Biochemist: What is the target, and where does the binder sit?

Structural biologist: It is a tail terminator from the Caudoviricetes, the tailed phages, possibly just one domain of the protein. The site is mainly helical, with adjoining loop and strand residues. The binder is a nanobody.

Biochemist: The target sequence is MSDPYAELVSYLHEAGQVVYTELPHDAPLHRLPCIDLQPAGPDVRLGGLNALGGDLVSIDVDLYVPVAYWQAGKAAEHARALRHHLSRFRIQSMCVVDVTRPKKLPDRNEHIRRLGMTATLAVMA

The starting nanobody is DVQLQASGGGSVQAGGSLRLSCVASQNISSNDAVGWYRQVPGSQRERVALIMGDFINYAGSVEGRFTISRDNAKNSIYLQMNNLKPEDSAVYYCRAILYNDYWGQGTQVTVSS

In silico complex, binder last:
Amino acid sequence: MSDPYAELVSYLHEAGQVVYTELPHDAPLHRLPCIDLQPAGPDVRLGGLNALGGDLVSIDVDLYVPVAYWQAGKAAEHARALRHHLSRFRIQSMCVVDVTRPKKLPDRNEHIRRLGMTATLAVMA
Amino acid sequence: DVQLQASGGGSVQAGGSLRLSCVASQNISSNDAVGWYRQVPGSQRERVALIMGDFINYAGSVEGRFTISRDNAKNSIYLQMNNLKPEDSAVYYCRAILYNDYWGQGTQVTVSS
């Protein structure tokens, strides 16, 4: 059974992105821009499906950038391109079926800004 | 179907410059990931530079010497290569990651001492 996190990490790495599934204490300060992938709630059974066994898996995709990158408007363009790229993800066992519009997340650090989106994958058993 | 035509390779002495061009047969959005790769015989292709939106990634060995750019009006992707070294000798391929993965035919770069 394919792991959707491992598959997304590989896919994003092919597009030159720095990706984490567990963000280290100080990693954002050294490797920005970067992407953090986290669960966005419980997996749900594929709706309406007498058809195929499978789940909808929702993953939060959070883009971390330096303040200067944000102020230059680069973060918005990066997130837009990232959303476009994620929307094309498809392999034999899973595909992205929806990616929400990127939105600003609350600041937790004066040096870092964040844009978040949620990718929903249809994952076959 | 998308075709990518790479050009601009050639022979140059160490310290010289070359500019590679890649023309796509269809529009490539600024949101698409496009880039340049290189390969020497017997080795895997390695990423040299990639651009997606305003994000650019360079291989460490070329950072500061190479510059990727695109001109969306001309459906073109460029690689400006300065201060070339013999180690940069390879076949250079352009790549576009769209609904499918497309590669150019390659252009030879040869850097002599």
């Amino acid at each position: 059974m394919s792991d959707p996190y491992a598959e997304l990490v590989s896919y994003l790495h092919e597009a030159g992105q720095v990706v984490y599934t567990e963000l280290p204490h100080d990693a954002p300060l050294h490797r920005l821009p970067c992407i953090d992938l986290q669960p966005a709630g419980p997996d749900v059974r594929l709706g309406g499906l007498n058809a195929l066994g499978g789940d909808l898996v929702s993953i939060d995709v959070d883009l971390y950038v330096p303040v200067a990158y944000w102020q230059a408007g680069k973060a918005a363009e990066h997130a837009r391109a990232l959303r476009h790229h994620l929307s094309r993800f498809r392999i034999q066992s899973m595909c992205v079926v929806d990616v929400t519009r990127p939105k600003k997340l609350p600041d937790r650090n004066e040096h870092i800004r964040r844009l978040g989106m949620t990718a929903t994958l249809a994952v076959m058993a | 179907d998308v075709q990518l035509q790479a050009s601009g390779g050639g022979s140059v002495q160490a310290g010289g410059s070359l500019r590679l061009s890649c023309v796509a047969s269809q529009n490539i959005s600024s949101n698409d990931a496009v880039g340049w790769y290189r390969q020497v015989p017997g080795s895997q292709r390695e990423r040299v530079a990639l651009i997606m939106g305003d994000f650019i990634n360079y291989a460490g060995s070329v950072e500061g010497r190479f510059t990727i750019s695109r001109d969306n009006a001309k459906n073109s992707i460029y690689l400006q290569m300065n201060n070339l070294k013999p180690e940069d000798s390879a076949v250079y391929y352009c790549r576009a990651i769209l609904y499918n993965d497309y590669w150019g035919q390659g252009t030879q770069v040869t850097v002599s001492s």

How should I read the results?

Structural biologist: Every structure and binding outcome here is predicted, and nothing is measured. Numbering is sequential along each chain, with no antibody scheme. Each variant is built on the best design so far, the incumbent, and compared with it.

Biochemist: What does I97F do in the nanobody's CDR3?

Structural biologist: It is expected to make a stronger binder and becomes the incumbent. Isoleucine only grazes the target's E14, H85 and R88. Phenylalanine lies against E14, A15 and H85, and its backbone hydrogen-bonds to R88. The binder's Y37 also gains a hydrogen bond to the E14 backbone. The ring probably fills space that isoleucine leaves open.

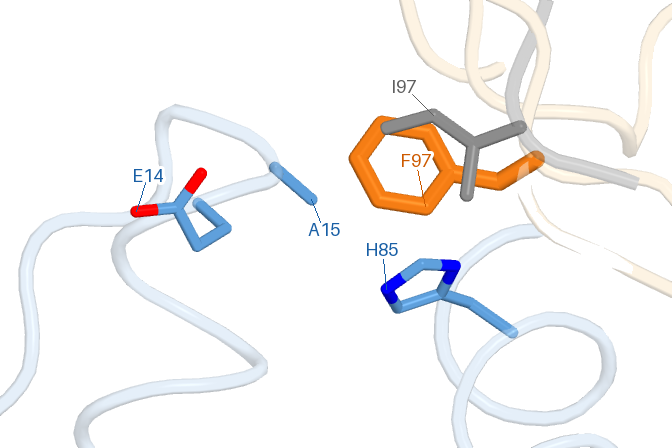
I97F beside target E14, A15 and H85, with the old side chain gray, the new one orange and target residues blue. Only one of the repeated predictions is pictured each time, with dashes for its possible hydrogen bonds; the discussion ignores those that don't recur across predictions.

Biochemist: And L50F in CDR2?

Structural biologist: That is expected to be a much weaker binder. Leucine touches the target's A15, while phenylalanine reaches both A15 and G16. The added contact doesn't explain the loss, though the ring may be too bulky so near the target's backbone.

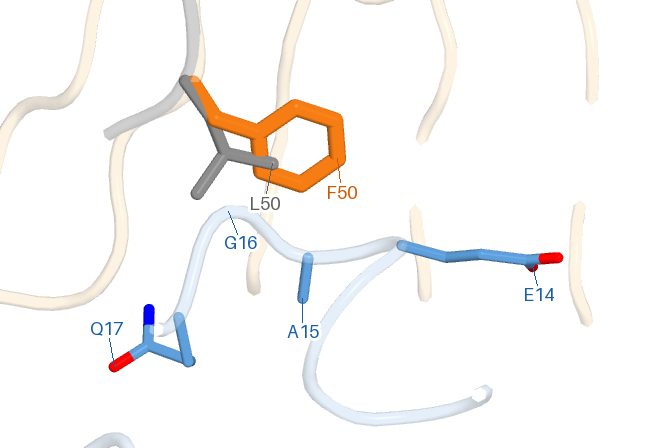
L50F with target E14, A15, G16 and Q17.

Biochemist: What about N31L in CDR1?

Structural biologist: A stronger binder is expected, so it carries forward. Asparagine hydrogen-bonds to the target's R80 and touches A81 and H84. Leucine gives up the bond but rests against all of them. Covering this helical surface with a nonpolar side chain seems worth more than the polar link.

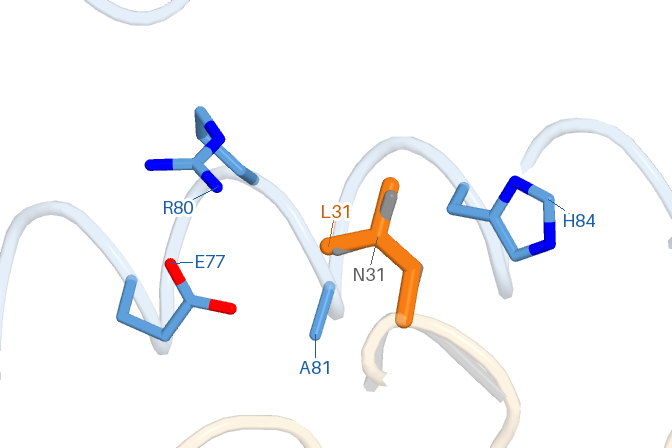
N31L with target E77, R80, A81 and H84.

Biochemist: How does L50A+F55W fare?

Structural biologist: This CDR2 pair is expected to be a stronger binder and takes over as incumbent. Alanine keeps leucine's contact with the target's A15. Tryptophan keeps phenylalanine's contacts with P33 and H78 but loses Q17. The binder's N57 regains a hydrogen bond to the G16 backbone, and F97 reaches target Y11. Less bulk at 50 and a broader ring at 55 may seat the loop better, but neither edit can be credited alone.

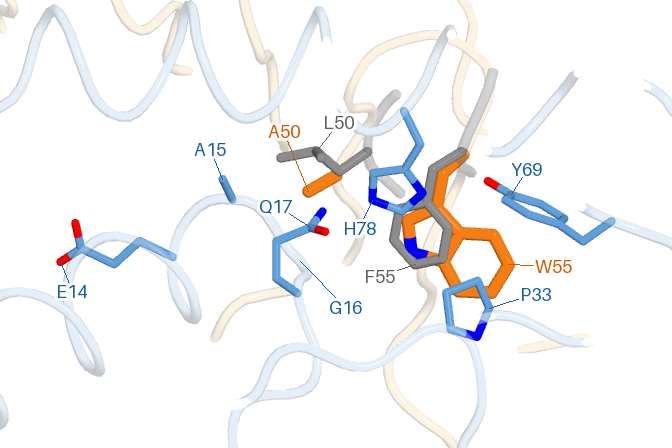
L50A+F55W with target E14, A15, G16, Q17, P33, Y69 and H78.

Biochemist: What happens with F97T?

Structural biologist: It is expected to be a far weaker binder. Phenylalanine spans the target's Y11, E14, A15 and H85, whereas threonine retains only H85. The salt bridge from binder D32 to target R88 disappears too, and new contacts elsewhere don't compensate. As with isoleucine, a smaller, branched side chain appears unable to cover this patch.

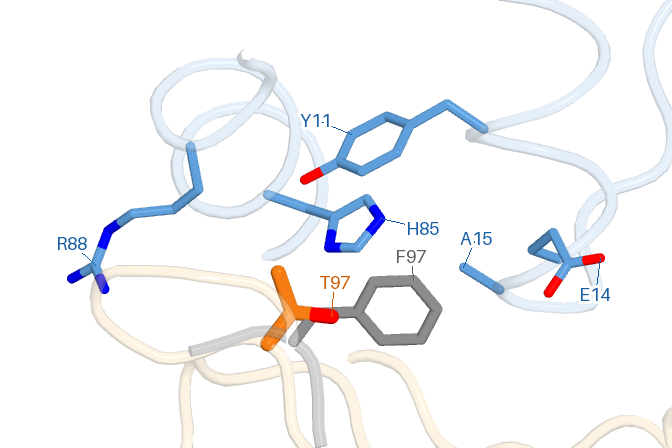
F97T with target Y11, E14, A15, H85 and R88.

Biochemist: And N57E, in CDR2?

Structural biologist: Expect a much weaker binder. Asparagine sits against the target's G16 and hydrogen-bonds to its backbone. Glutamate finds no lasting contact, the nanobody shifts, and its F97 leaves Y11. A longer, charged side chain probably cannot reproduce that close backbone interaction.

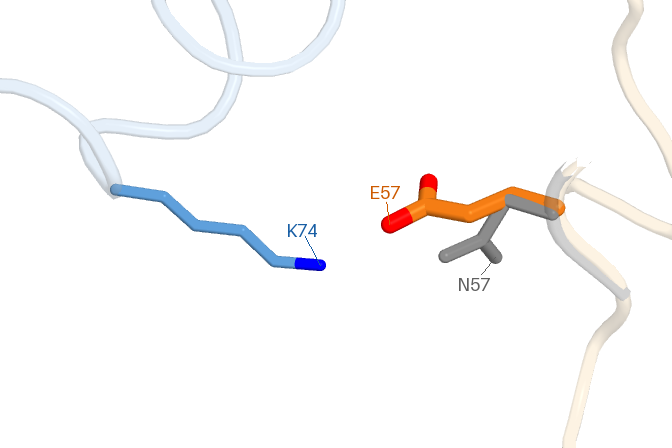
N57E with target K74, the old binder laid onto the new pose.

Biochemist: What comes of D32T+W55Y?

Structural biologist: The pair is expected to be a much weaker binder. In the incumbent, CDR1's D32 hydrogen-bonds to the target's H84 and forms a salt bridge with R88, while W55 covers P33 and H78. The variant cannot be placed reliably, so its contacts are unknown. Losing the charge, shrinking the ring or both could be responsible.

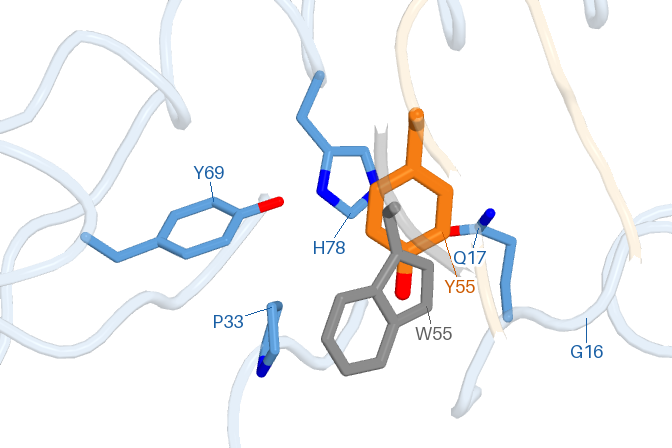
The W55Y edit with target G16, Q17, P33, Y69 and H78.

Biochemist: And D32W by itself?

Structural biologist: Here too a far weaker binder is expected, with no dependable binding arrangement. Tryptophan is bulky and uncharged, so it cannot replace aspartate's salt bridge to the target's R88 and may disrupt the bond to H84. That suggests this polar spot helps anchor the nanobody.

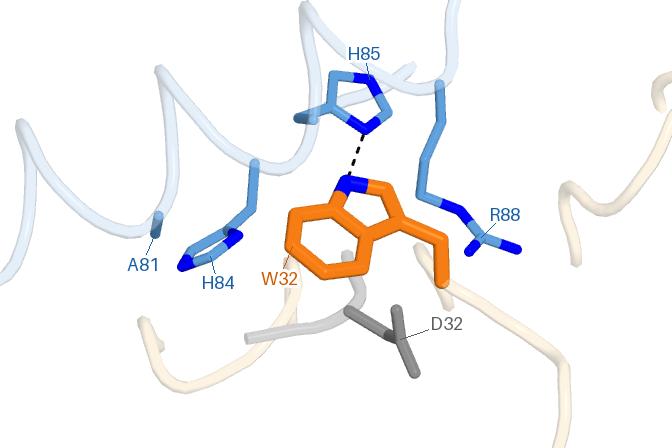
D32W with target A81, H84, H85 and R88.

Biochemist: What does G53F do in CDR2?

Structural biologist: It is expected to give a much weaker binder. Glycine just brushes the target's A81. Phenylalanine meets Y69, K74, E77 and H78, but the nanobody moves. Although binder D54 gains a salt bridge to K74, L31 leaves A81 and H84, and D32 loses its hydrogen bond to H84. The ring seems to win its contacts by displacing CDR1.

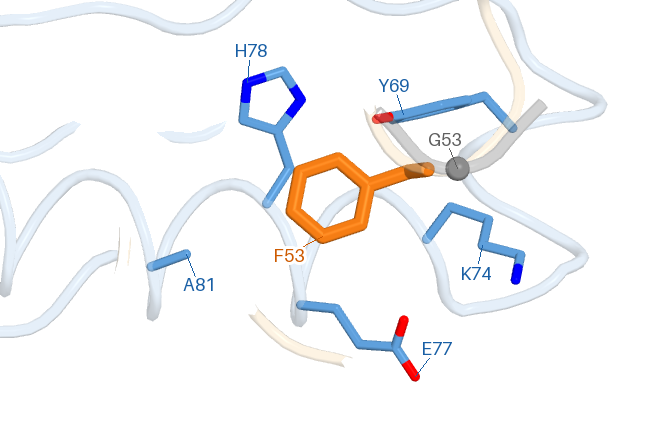
G53F with target Y69, K74, E77, H78 and A81, the old binder laid onto the new pose.

Biochemist: How about R95L+F97W in CDR3?

Structural biologist: That combination is expected to be a far weaker binder. Arginine forms a salt bridge with the target's E14, while leucine has no stable partner. Tryptophan keeps phenylalanine's contacts with E14, A15 and H85 but misses Y11. The lost charge pair is a plausible cause, though the larger ring may contribute.

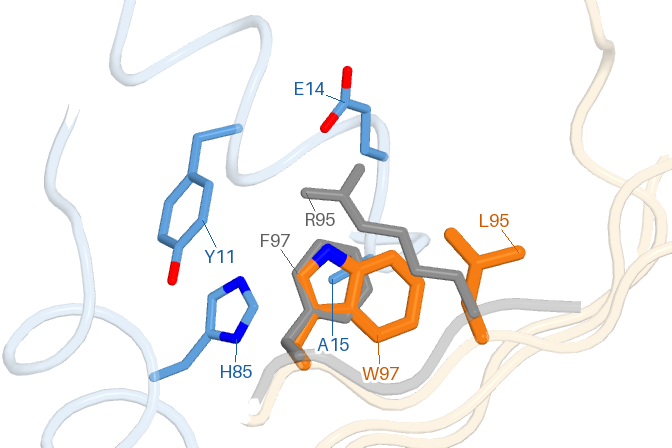
R95L+F97W with target Y11, E14, A15 and H85.

Biochemist: And Y99D, further along CDR3?

Structural biologist: It is expected to bind about as well, so the incumbent stays. Tyrosine leans on the target's R88. Aspartate only skims R88 and R90, with no salt bridge, while binder L98 gains a backbone hydrogen bond to R88. Nearby opposite charges apparently offer no net gain here.

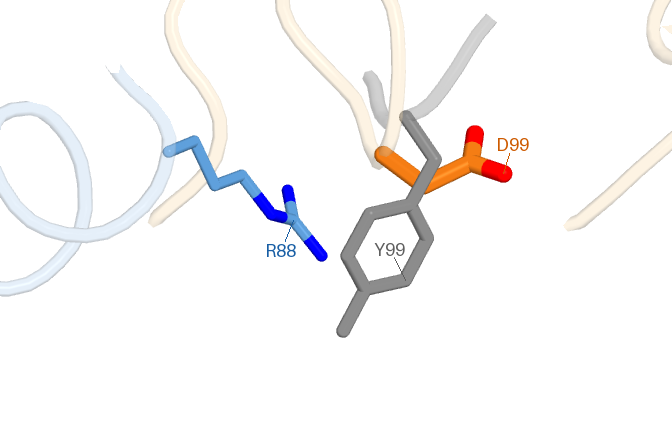
Y99D with target R88.

Biochemist: What about G53L?

Structural biologist: A weaker binder is expected. Where glycine scarcely meets the target's A81, leucine presses on E77 and A81, but binder L31 loses R80 and M52 loses L82. The penalty is smaller than with phenylalanine, and both results suggest that bulk here unsettles neighboring contacts.

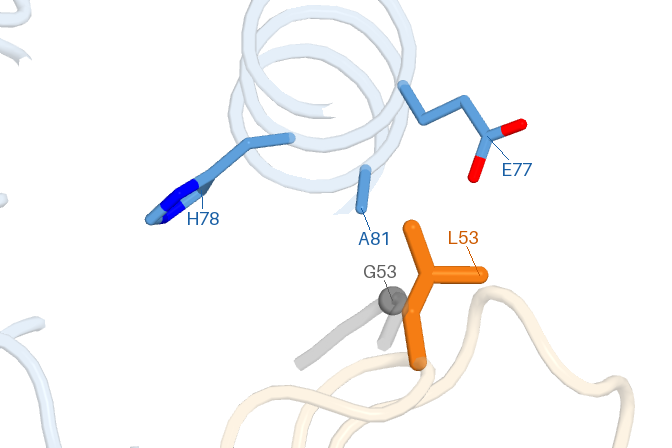
G53L with target E77, H78 and A81.

Biochemist: Where does M52L+N57T land?

Structural biologist: Its expected binding is essentially unchanged, and it is not adopted. Leucine, like methionine, nestles among the target's Q17, A81, L82 and H85. Threonine, like asparagine, touches G16 and hydrogen-bonds to its backbone. Both CDR2 replacements seem to preserve the relevant chemistry, nonpolar at 52 and compact and polar at 57.

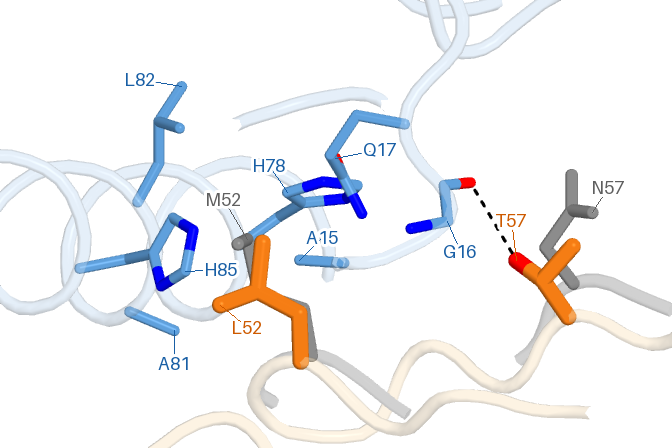
M52L+N57T with target A15, G16, Q17, H78, A81, L82 and H85.

Biochemist: And Y99Q?

Structural biologist: It is expected to be a comparable binder, leaving the incumbent in place. Tyrosine's contact with the target's R88 fades to a light touch with glutamine, and binder M52 picks up H78. Together with aspartate, this suggests the ring at 99 is dispensable.

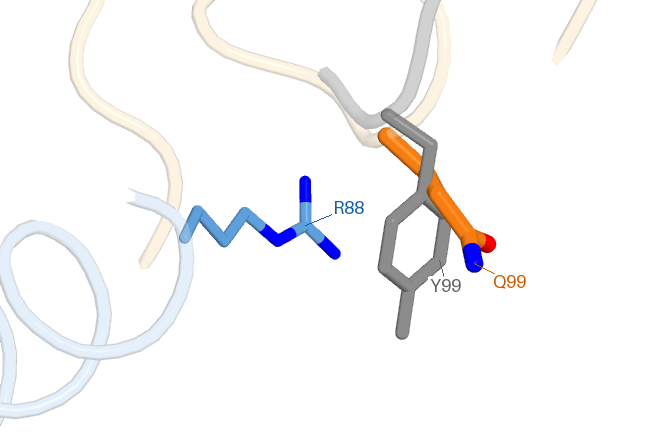
Y99Q with target R88.

Biochemist: What is the result for D32E+Y99F?

Structural biologist: A much weaker binder is expected. The incumbent's D32 bonds to the target's H84 and R88, and its Y99 rests on R88, but the variant has no trustworthy placement. Glutamate keeps the charge with a longer reach, which may spoil the geometry. Phenylalanine removes a hydroxyl at the same time, so the cause is uncertain.

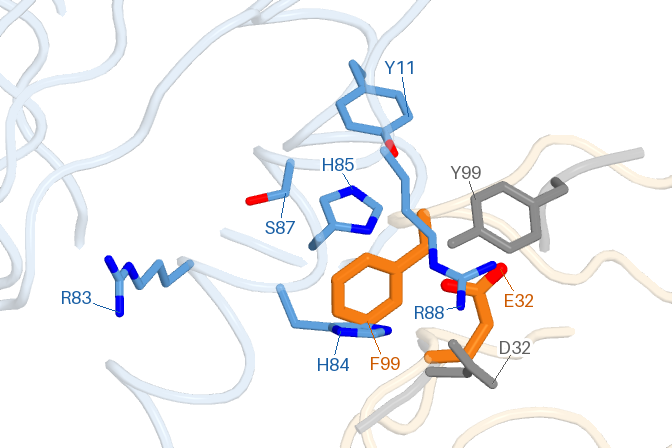
D32E+Y99F with target Y11, R83, H84, H85, S87 and R88, the variant laid onto the earlier design's pose.

Biochemist: And F97W+L98D, both in CDR3?

Structural biologist: This variant is expected to be a far weaker binder. Beforehand, F97 covers the target's Y11, E14, A15 and H85, and L98 has only a glancing contact with R88. Afterward, the prediction settles on no clear arrangement. Tryptophan may be oversized, or aspartate may disturb the loop. Both variants with W97 fare poorly, but neither isolates it.

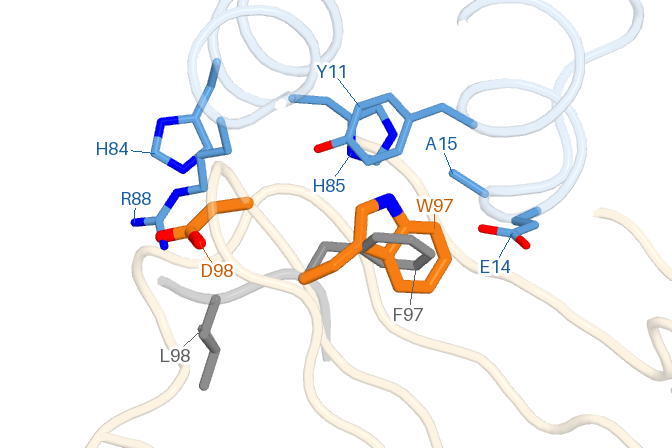
F97W+L98D with target Y11, E14, A15, H84, H85 and R88, the variant laid onto the earlier design's pose.

Biochemist: What about G53D+Y99F?

Structural biologist: It is expected to be a much weaker binder. G53 lies close to the target's A81 and Y99 against R88, but the variant's position is too uncertain to read new contacts. I suspect aspartate, since other side chains at 53 also hurt and 99 tolerates other replacements. Still, Y99F never appears alone and cannot be cleared.

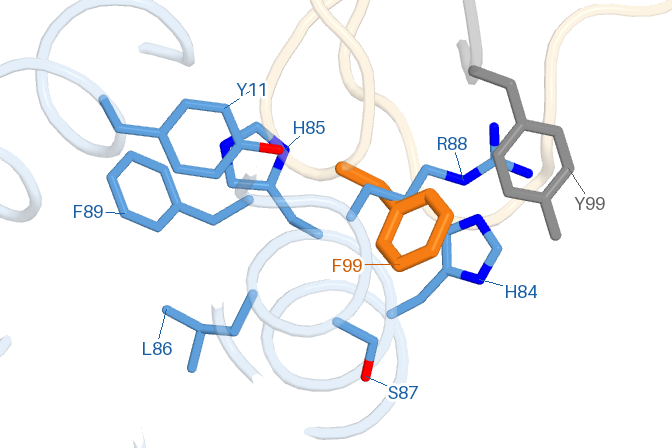
The Y99F edit with target Y11, H84, H85, L86, S87, R88 and F89, the variant laid onto the earlier design's pose.

Biochemist: Which design is best overall?

Structural biologist: The one carrying N31L+L50A+F55W+I97F. It is expected to be a much stronger binder than the start, and its interface is predicted with confidence.

Its sequence is DVQLQASGGGSVQAGGSLRLSCVASQNISSLDAVGWYRQVPGSQRERVAAIMGDWINYAGSVEGRFTISRDNAKNSIYLQMNNLKPEDSAVYYCRAFLYNDYWGQGTQVTVSS

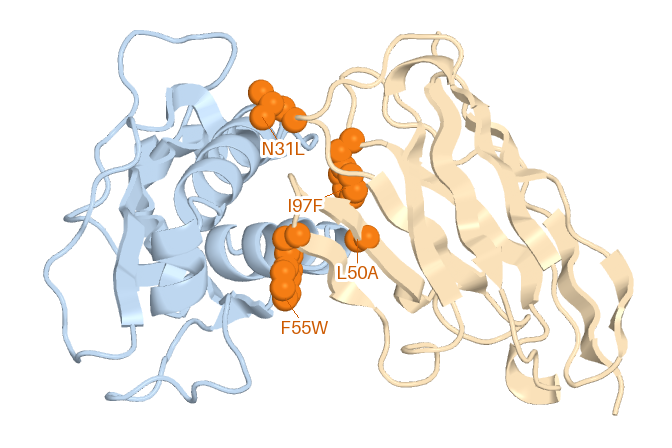
The whole final complex, with the target pale blue, the binder pale orange and side chains that differ from the start as orange spheres.

Biochemist: So what does this target want from a binder?

Structural biologist: The predictions favor well-fitted nonpolar side chains among polar anchors. On the binder, that means phenylalanine at 97 over the target's Y11, E14, A15 and H85, leucine at 31 against R80, A81 and H84, and methionine or leucine at 52 by L82. Alanine at 50, facing A15, works together with tryptophan at 55, facing P33 and H78.

For anchors, they favor keeping binder D32 against target H84 and R88, binder R95 against E14, and asparagine or threonine at 57 for the G16 backbone. The framework's Y37 and R47 add backbone hydrogen bonds to target E14 and H13. Binder position 99 is more forgiving, accepting aspartate or glutamine.

They disfavor phenylalanine at 50, threonine at 97, glutamate at 57, and replacing D32 or G53. Extra contacts seem to help only when the nanobody can make them without unseating the rest of the interface.